Side-chain preferences of a helical minibinder against an NTF2 family protein

A phenylalanine, set in a helix beside a glutamate-bearing strand, marks the site considered here on a nuclear transport factor 2 (NTF2) family protein from Bacteroidota. The binder is a 63-residue minibinder with two helices. All structures and binding effects described below come from computation, and none has been measured.

Target sequence: MDKRAIAEAFSTGNFEPCLPYVTQETIWNTPGEQYLTGKGEIEAFCRTIAAYFASVTTDFRQLGVIEDDSGVAINGTAEFIRDGQLVSRASSCDVYRFDESNRIISIHSYCITERETPMSKKQPA

Starting binder sequence: SFESLSKNEKLDLVYRLQIESVRAVYRALRELGGDSEELRELASEIIDILYEIFEEAIEEIRQ

Folding the sequences together gives this model.
């Protein structure tokens, strides 16, 4: 897989094809939430996330991709639907760095889970 | 209260709690100097137990 394909798969929760590119030196940093290092920790967390993805239908929308020779940045949104109901919405930016063999050096993830919009509130007279 | 939540709300809460619990284990591992093999093995054992607990809870809600 090329760098962009790896990043797009990982950012949309399709972790299985990405795992050969994860090493013992790979870091996955979600600032303020978690810092994972190595294939074992990343695979364990991917398994937890994959269980959630299996419980919903996900509508991913990629808003943009920026890439250069060694990195990919993907920003987008996801709507999670269960039994026809929107259960969660998230906005995200994931920044990937790769070595020359397309192994993942680092993933920096910024994810904001959204609730009901403030514009839907109703004020009594 | 949990009992007043719909099935979808219960499931979403339990899945979120599962994710946050695994995050908390790794956060604690990092704080305790997580390069020890003994600590990494303990964290793995705790995560396996958490998976079983949450899978049982999810199955109960889906009934």
């Amino acid at each position: 897989m090329d760098k962009r394909a790896i990043a797009e798969a990982f950012s949309t929760g399709n972790f299985e094809p990405c795992l050969p590119y994860v090493t013992q030196e790979t870091i996955w940093n979600t600032p303020g939430e978690q810092y994972l290092t190595g294939k074992g920790e990343i695979e364990a967390f991917c398994r937890t996330i994959a269980a959630y993805f299996a419980s919903v239908t996900t509508d991913f929308r990629q808003l943009g991709v920026i890439e250069d020779d060694s990195g990919v940045a993907i920003n987008g949104t996801a709507e999670f639907i269960r039994d026809g109901q929107l259960v969660s919405r998230a906005s995200s930016c994931d920044v990937y760095r790769f070595d020359e063999s397309n192994r993942i050096i680092s993933i920096h993830s910024y994810c904001i889970t959204e609730r009901e919009t403030p514009m839907s509130k109703k004020q009594p007279a | 209260s949990f009992e007043s939540l719909s099935k979808n709300e219960k499931l979403d809460l339990v899945y979120r709690l599962q994710i946050e619990s695994v995050r908390a284990v790794y956060r604690a591992l990092r704080e305790l100097g997580g390069d020890s093999e003994e600590l990494r093995e303990l964290a793995s054992e705790i995560i396996d137990i958490l998976y079983e607990i949450f899978e049982e809870a999810i199955e109960e809600i889906r009934q």

The binder's first helix runs from the target's Arg82, past Tyr52, Thr48 and Phe45, to Glu33 and Glu41. Its second helix reaches the target's Glu41, Arg47 and Thr48. Each candidate carries substitutions in the binder and is compared with the baseline, the best design up to that point.

1. I19Y + R30M underperforms the starting design in silico. The binder's Ile19 lies among the target's Phe45, Thr48, Ile49 and Tyr52, while its Arg30 bonds to the Tyr35 backbone and pairs with Glu41. The candidate cannot be placed reliably. Tyrosine may be too bulky, and methionine cannot form those polar links, but the effects are not separable.

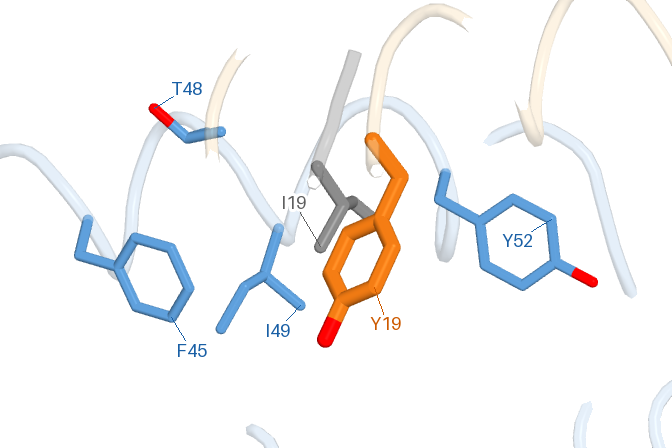
I19Y beside target Phe45, Thr48, Ile49 and Tyr52, with the old side chain in gray, the new one in orange and target residues in blue. Dashes in these pictures mark polar contacts in a single prediction; a bond that most other predictions lack is treated as absent in the text.

2. R23V + R27L also underperforms in silico. The binder's Arg23 forms a salt bridge with target Glu33, hydrogen-bonds to Gln34 and rests against Phe45, and its Arg27 bonds to the Glu33 backbone. Neither hydrophobic replacement can supply such bonds, and the binding mode becomes uncertain.

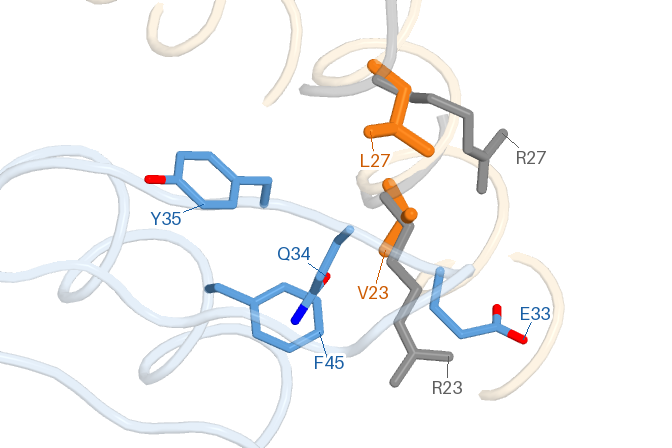
R23V + R27L overlaid on the baseline pose, with target Glu33, Gln34, Tyr35 and Phe45.

3. With D12H + R27E, the design underperforms the baseline in silico. Binder Asp12 only grazes the target's Tyr52, Arg82 and Val87. Glutamate at position 27 gives up the backbone bond and could be repelled by target Glu33, although no dependable pose emerges to test this.

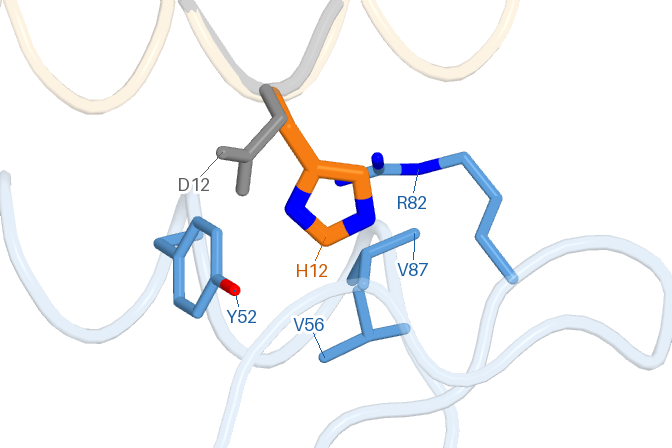
D12H overlaid on the baseline pose, with target Tyr52, Val56, Arg82 and Val87.

4. Y15F + V22I, though chemically conservative, underperforms in silico. Binder Tyr15 covers the target's Ala51, Tyr52 and Ser55, and binder Val22 meets Phe45 and Thr48. One loses a hydroxyl and the other gains a carbon. The resulting complex is too uncertain to show which change matters.

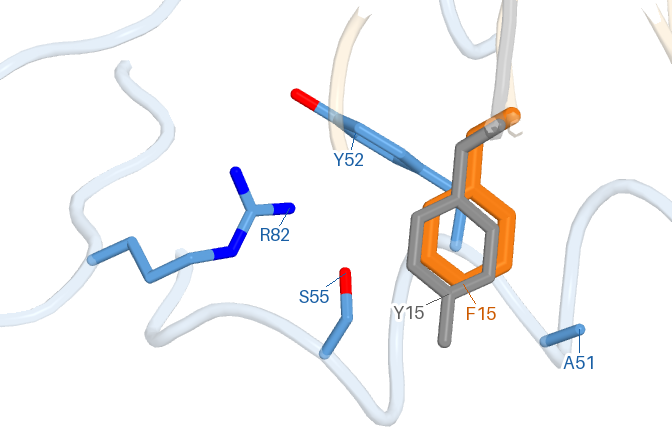
Y15F with target Ala51, Tyr52, Ser55 and Arg82.

5. R30D underperforms in silico. A short acidic side chain replaces the binder arginine that links to the target's Tyr35 backbone and Glu41. No trustworthy pose results, plausibly because a negative charge now faces that glutamate.

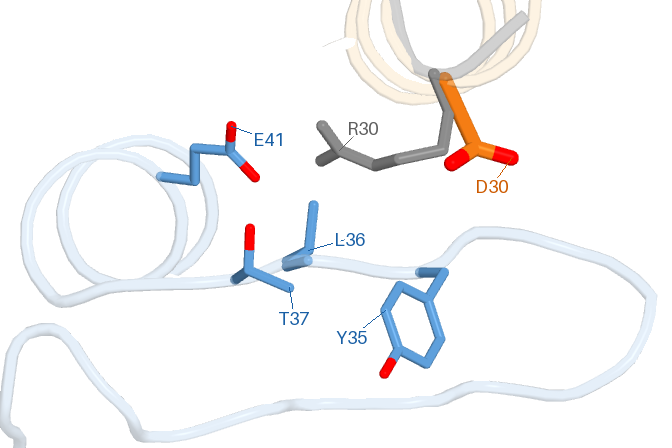
R30D with target Tyr35, Leu36, Thr37 and Glu41.

6. On its own, R23V underperforms in silico. Losing the binder's Arg23 is thus enough to leave the placement in doubt. Valine presumably lacks both the charge to engage target Glu33 and the length to lie along Gln34 and Phe45.

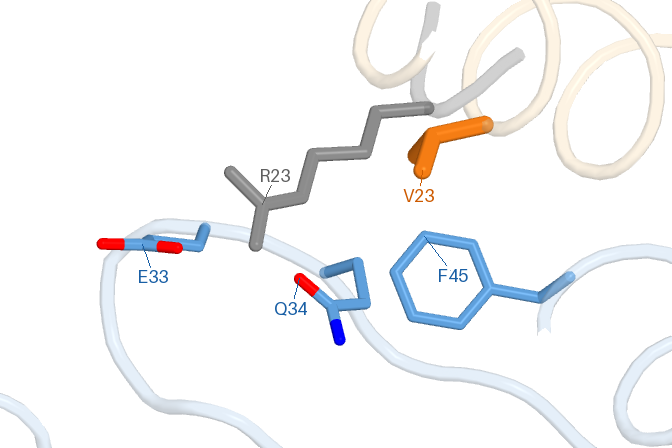
R23V with target Glu33, Gln34 and Phe45.

7. The Y15V candidate underperforms in silico and has no well-defined binding mode. Valine may be too short to cover the target's Ala51 and Tyr52, and its branching close to the backbone is less suited to a helix.

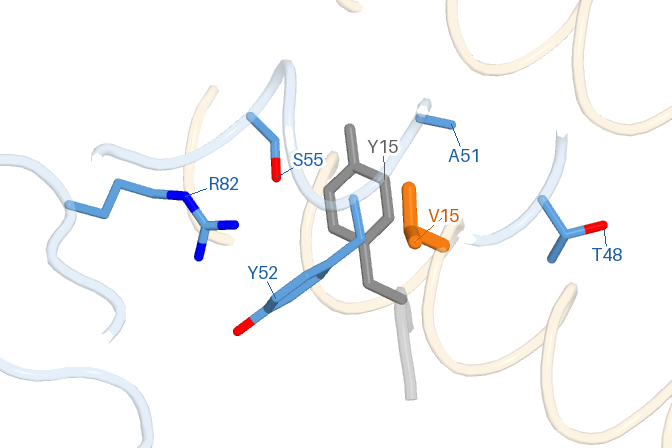
Y15V with target Thr48, Ala51, Tyr52, Ser55 and Arg82.

8. Y15L + Y51H outperforms the starting design in silico and becomes the baseline. Binder Leu15 keeps the target's Ala51 and Tyr52 but releases Ser55. On the second helix, His51 retains the tyrosine's contact with target Arg47, adds Ala44 and hydrogen-bonds to Thr48. The binder's Arg40 also gains a bond to target Thr37, while its Leu11 loosens from Arg82. Smaller side chains may let the helices seat better, but neither substitution can be credited alone.

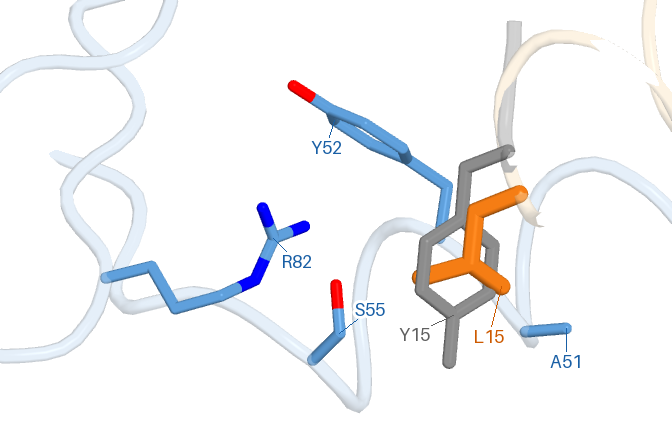
Y15L with target Ala51, Tyr52, Ser55 and Arg82.

9. N8K + L15Y underperforms the new baseline in silico by a wide margin, with no reliable pose. Binder Asn8 hydrogen-bonds to target Arg82, where lysine would bring like charges together. The candidate also restores the larger ring against the target's Ala51 and Tyr52, so either substitution could be responsible.

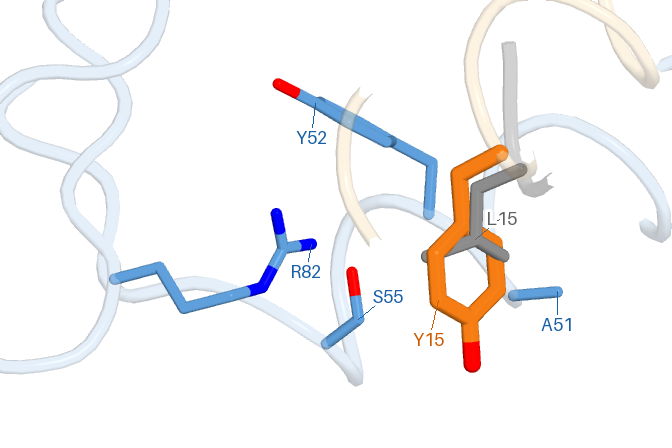
L15Y with target Ala51, Tyr52, Ser55 and Arg82.

10. In silico, V22N + H51Q underperforms heavily. Asparagine puts a polar amide where binder Val22 meets the target's Phe45 and Thr48, and glutamine removes the ring beside target Ala44 and Arg47. Both could weaken the packing, but the complex is too poorly defined to tell.

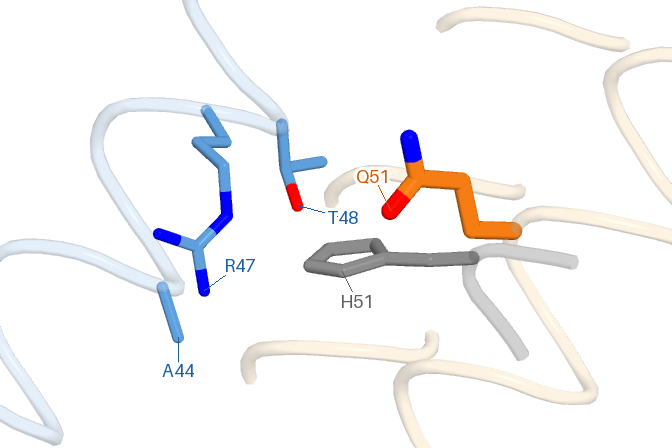
H51Q with target Ala44, Arg47 and Thr48.

11. L11A + R62H underperforms in silico. Binder Leu11 only brushes target Arg82, as binder Arg62 does Ala54 and Ser55, and neither replacement holds a consistent contact. The binder's Arg16 gains target Tyr52, while its Arg40 loses the bond to Thr37. These small changes do not clearly explain the decline.

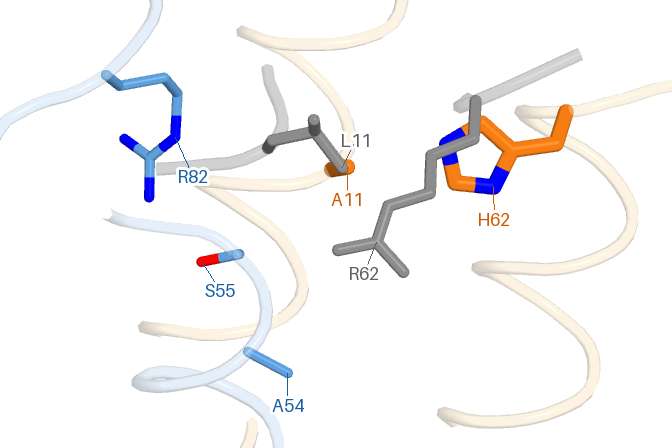
L11A + R62H with target Ala54, Ser55 and Arg82.

12. The pair Q18Y + R30H outperforms the baseline in silico and is carried forward. Binder Tyr18 extends the glutamine's contact with target Thr48 to Ala51, a surface of small side chains that an aromatic ring could cover well. Binder His30 stays against target Tyr35 but gives up the backbone bond and the Glu41 salt bridge, and binder Arg40 loses Glu41 too. Those salt bridges are therefore dispensable in this context, although the gain belongs to the pair.

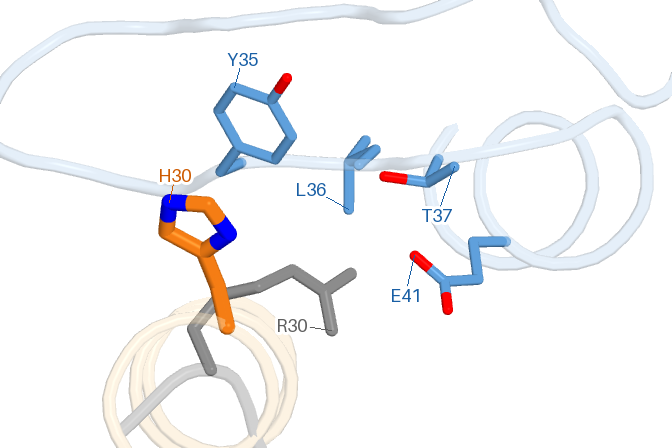
R30H with target Tyr35, Leu36, Thr37 and Glu41.

13. Y18R underperforms sharply in silico. The arginine hardly reaches the target's Thr48 and Ala51, and binder Val22 and His51 lose their contacts with Thr48 and Ala44, respectively. New polar links elsewhere do not compensate. The tyrosine ring appears to support packing beyond its own position.

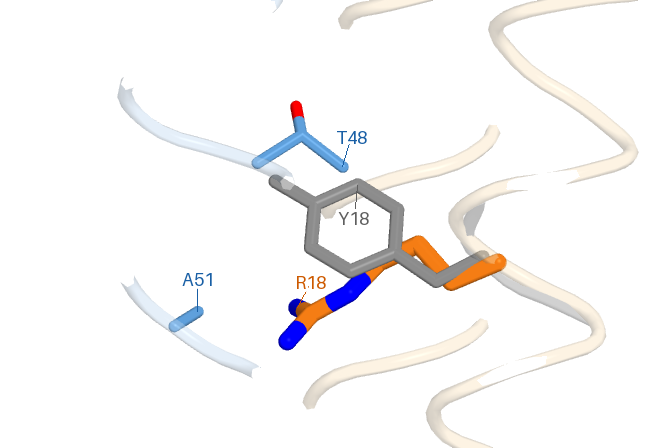
Y18R with target Thr48 and Ala51.

14. Y18N + E55D likewise underperforms by a large margin in silico. Binder Asp55 preserves the glutamate's salt bridge with target Arg47, but Asn18 makes only slight contact with Thr48 and Ala51, and the binder shifts. Losing the ring is the likelier cause, given the previous candidate, though it is not isolated here.

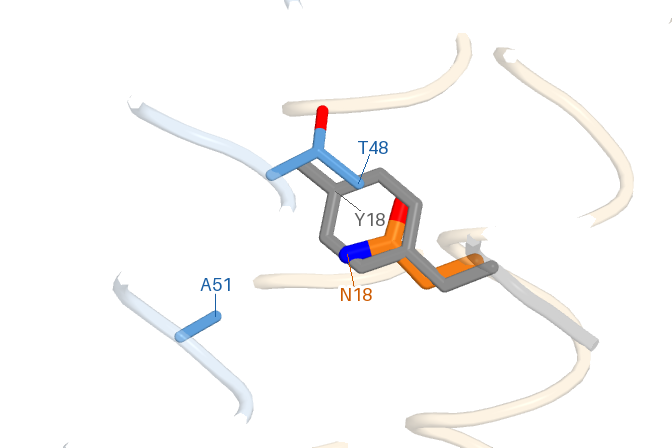
Y18N with target Thr48 and Ala51.

15. With L15F, the design substantially underperforms in silico. Phenylalanine keeps the target's Ala51 and Tyr52 and adds Ser55. On the binder's second helix, however, His51 loses target Ala44, Glu55 loses Arg47, and Arg62 loses a bond to the Ala54 backbone. The ring may gain local contact at the cost of that helix's fit.

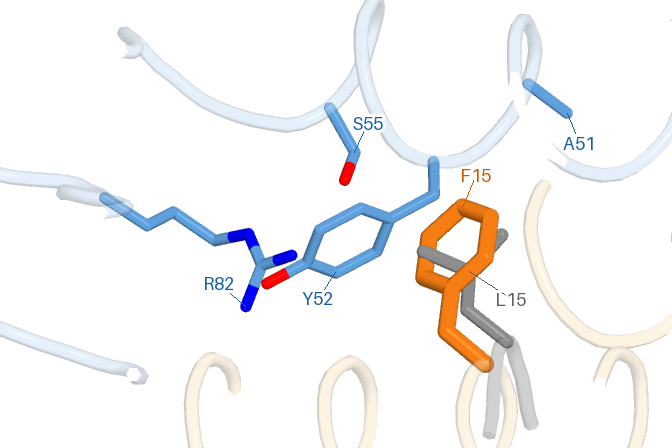
L15F with target Ala51, Tyr52, Ser55 and Arg82.

16. I19M outperforms the baseline in silico and replaces it. Methionine trades the isoleucine's contacts with target Thr48, Ile49 and Tyr52 for Phe45. Further along, binder Tyr26 gains target Ala44, and His30 hydrogen-bonds to the Tyr35 backbone and Glu41. A flexible, unbranched side chain may suit the phenylalanine ring and let this end of the helix settle.

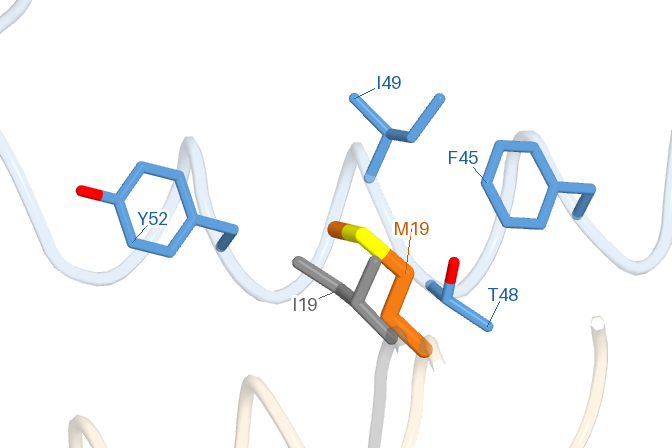
I19M with target Phe45, Thr48, Ile49 and Tyr52.

17. L11V + R62Q underperforms markedly in silico and cannot be positioned with confidence. In this baseline, binder Leu11 rests against target Arg82, which valine may be too short to reach, while binder Arg62 only skims Ala54. Such peripheral contacts do not readily account for so large a decline.

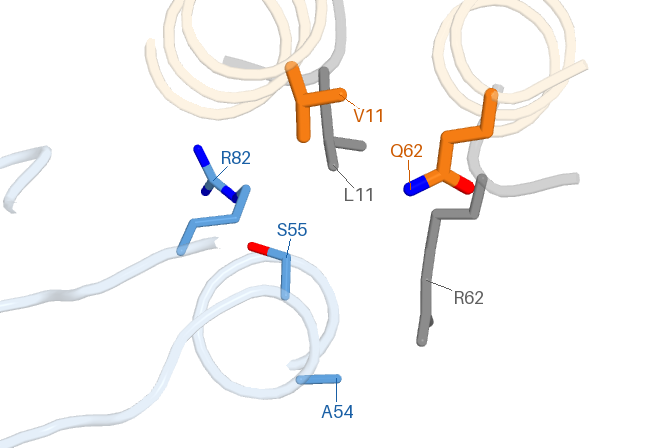
L11V + R62Q with target Ala54, Ser55 and Arg82.

18. In silico, H51F underperforms by a wide margin. Phenylalanine keeps target Arg47 but loses Ala44. The binder's Met19 gains target Thr48 and Tyr52, while its Leu11 leaves Arg82. The compact, polar histidine ring seems to fit this spot better than a larger hydrophobic one.

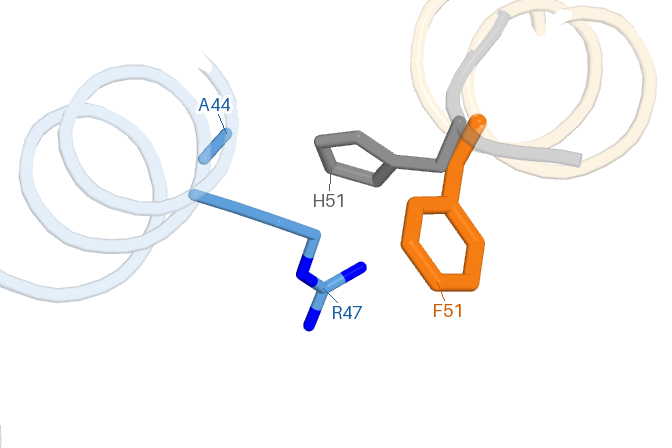
H51F with target Ala44 and Arg47.

19. R23Y + Y26K strongly underperforms in silico, leaving no dependable pose. It removes binder Arg23 from the target's Glu33, Gln34 and Phe45, and binder Tyr26 from Leu36, Glu41 and Ala44. Lysine could in principle pair with Glu41, but would probably cover that surface less well. The individual effects remain unresolved.

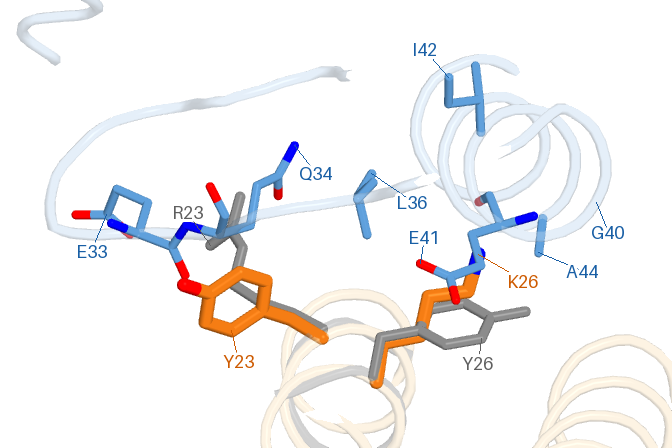
R23Y + Y26K overlaid on the baseline pose, with target Glu33, Gln34, Leu36, Gly40, Glu41, Ile42 and Ala44.

The best design overall is candidate 16, which carries Y15L + Q18Y + I19M + R30H + Y51H. It far outperforms the starting design in silico, and its interface is predicted with confidence.

Final binder sequence: SFESLSKNEKLDLVLRLYMESVRAVYRALHELGGDSEELRELASEIIDILHEIFEEAIEEIRQ

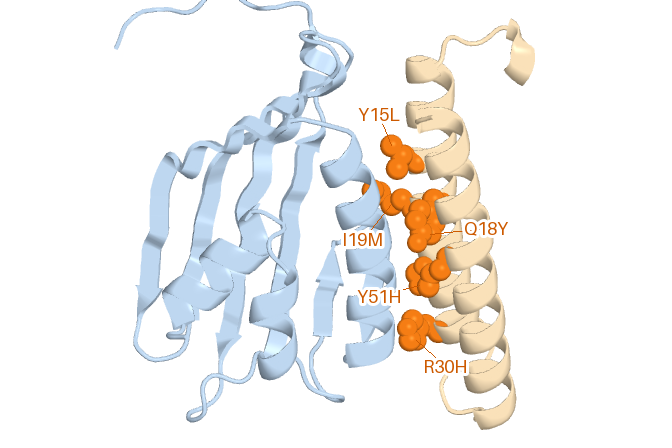
The final complex, with the target in pale blue, the binder in pale orange and the side chains that differ from the start as orange spheres.

The predictions favor a closely fitted, largely hydrophobic face against the target's helix. On the binder, this means a medium-sized leucine at 15 against Ala51 and Tyr52, a tyrosine ring at 18 over Thr48 and Ala51, and a flexible methionine at 19 against Phe45. Single substitutions support each choice. Binder Val22 and Tyr26 continue this face, although they are varied only in pairs.

Around it, the predictions favor a long, positive arginine at binder position 23 for target Glu33 and Gln34, and a compact histidine at 51 beside Ala44 and Arg47. The best design also uses His30 to bond to the target's Tyr35 backbone and Glu41, Arg27 for the Glu33 backbone, Glu55 for Arg47, and Asn8, Leu11 and Asp12 around Arg82, with less evidence for each individually. The predictions disfavor valine or phenylalanine at binder position 15, replacement of the ring at 18 with arginine or asparagine, loss of Arg23, aspartate at 30 and phenylalanine at 51. Added local contact is not expected to help when it unseats the rest of the interface.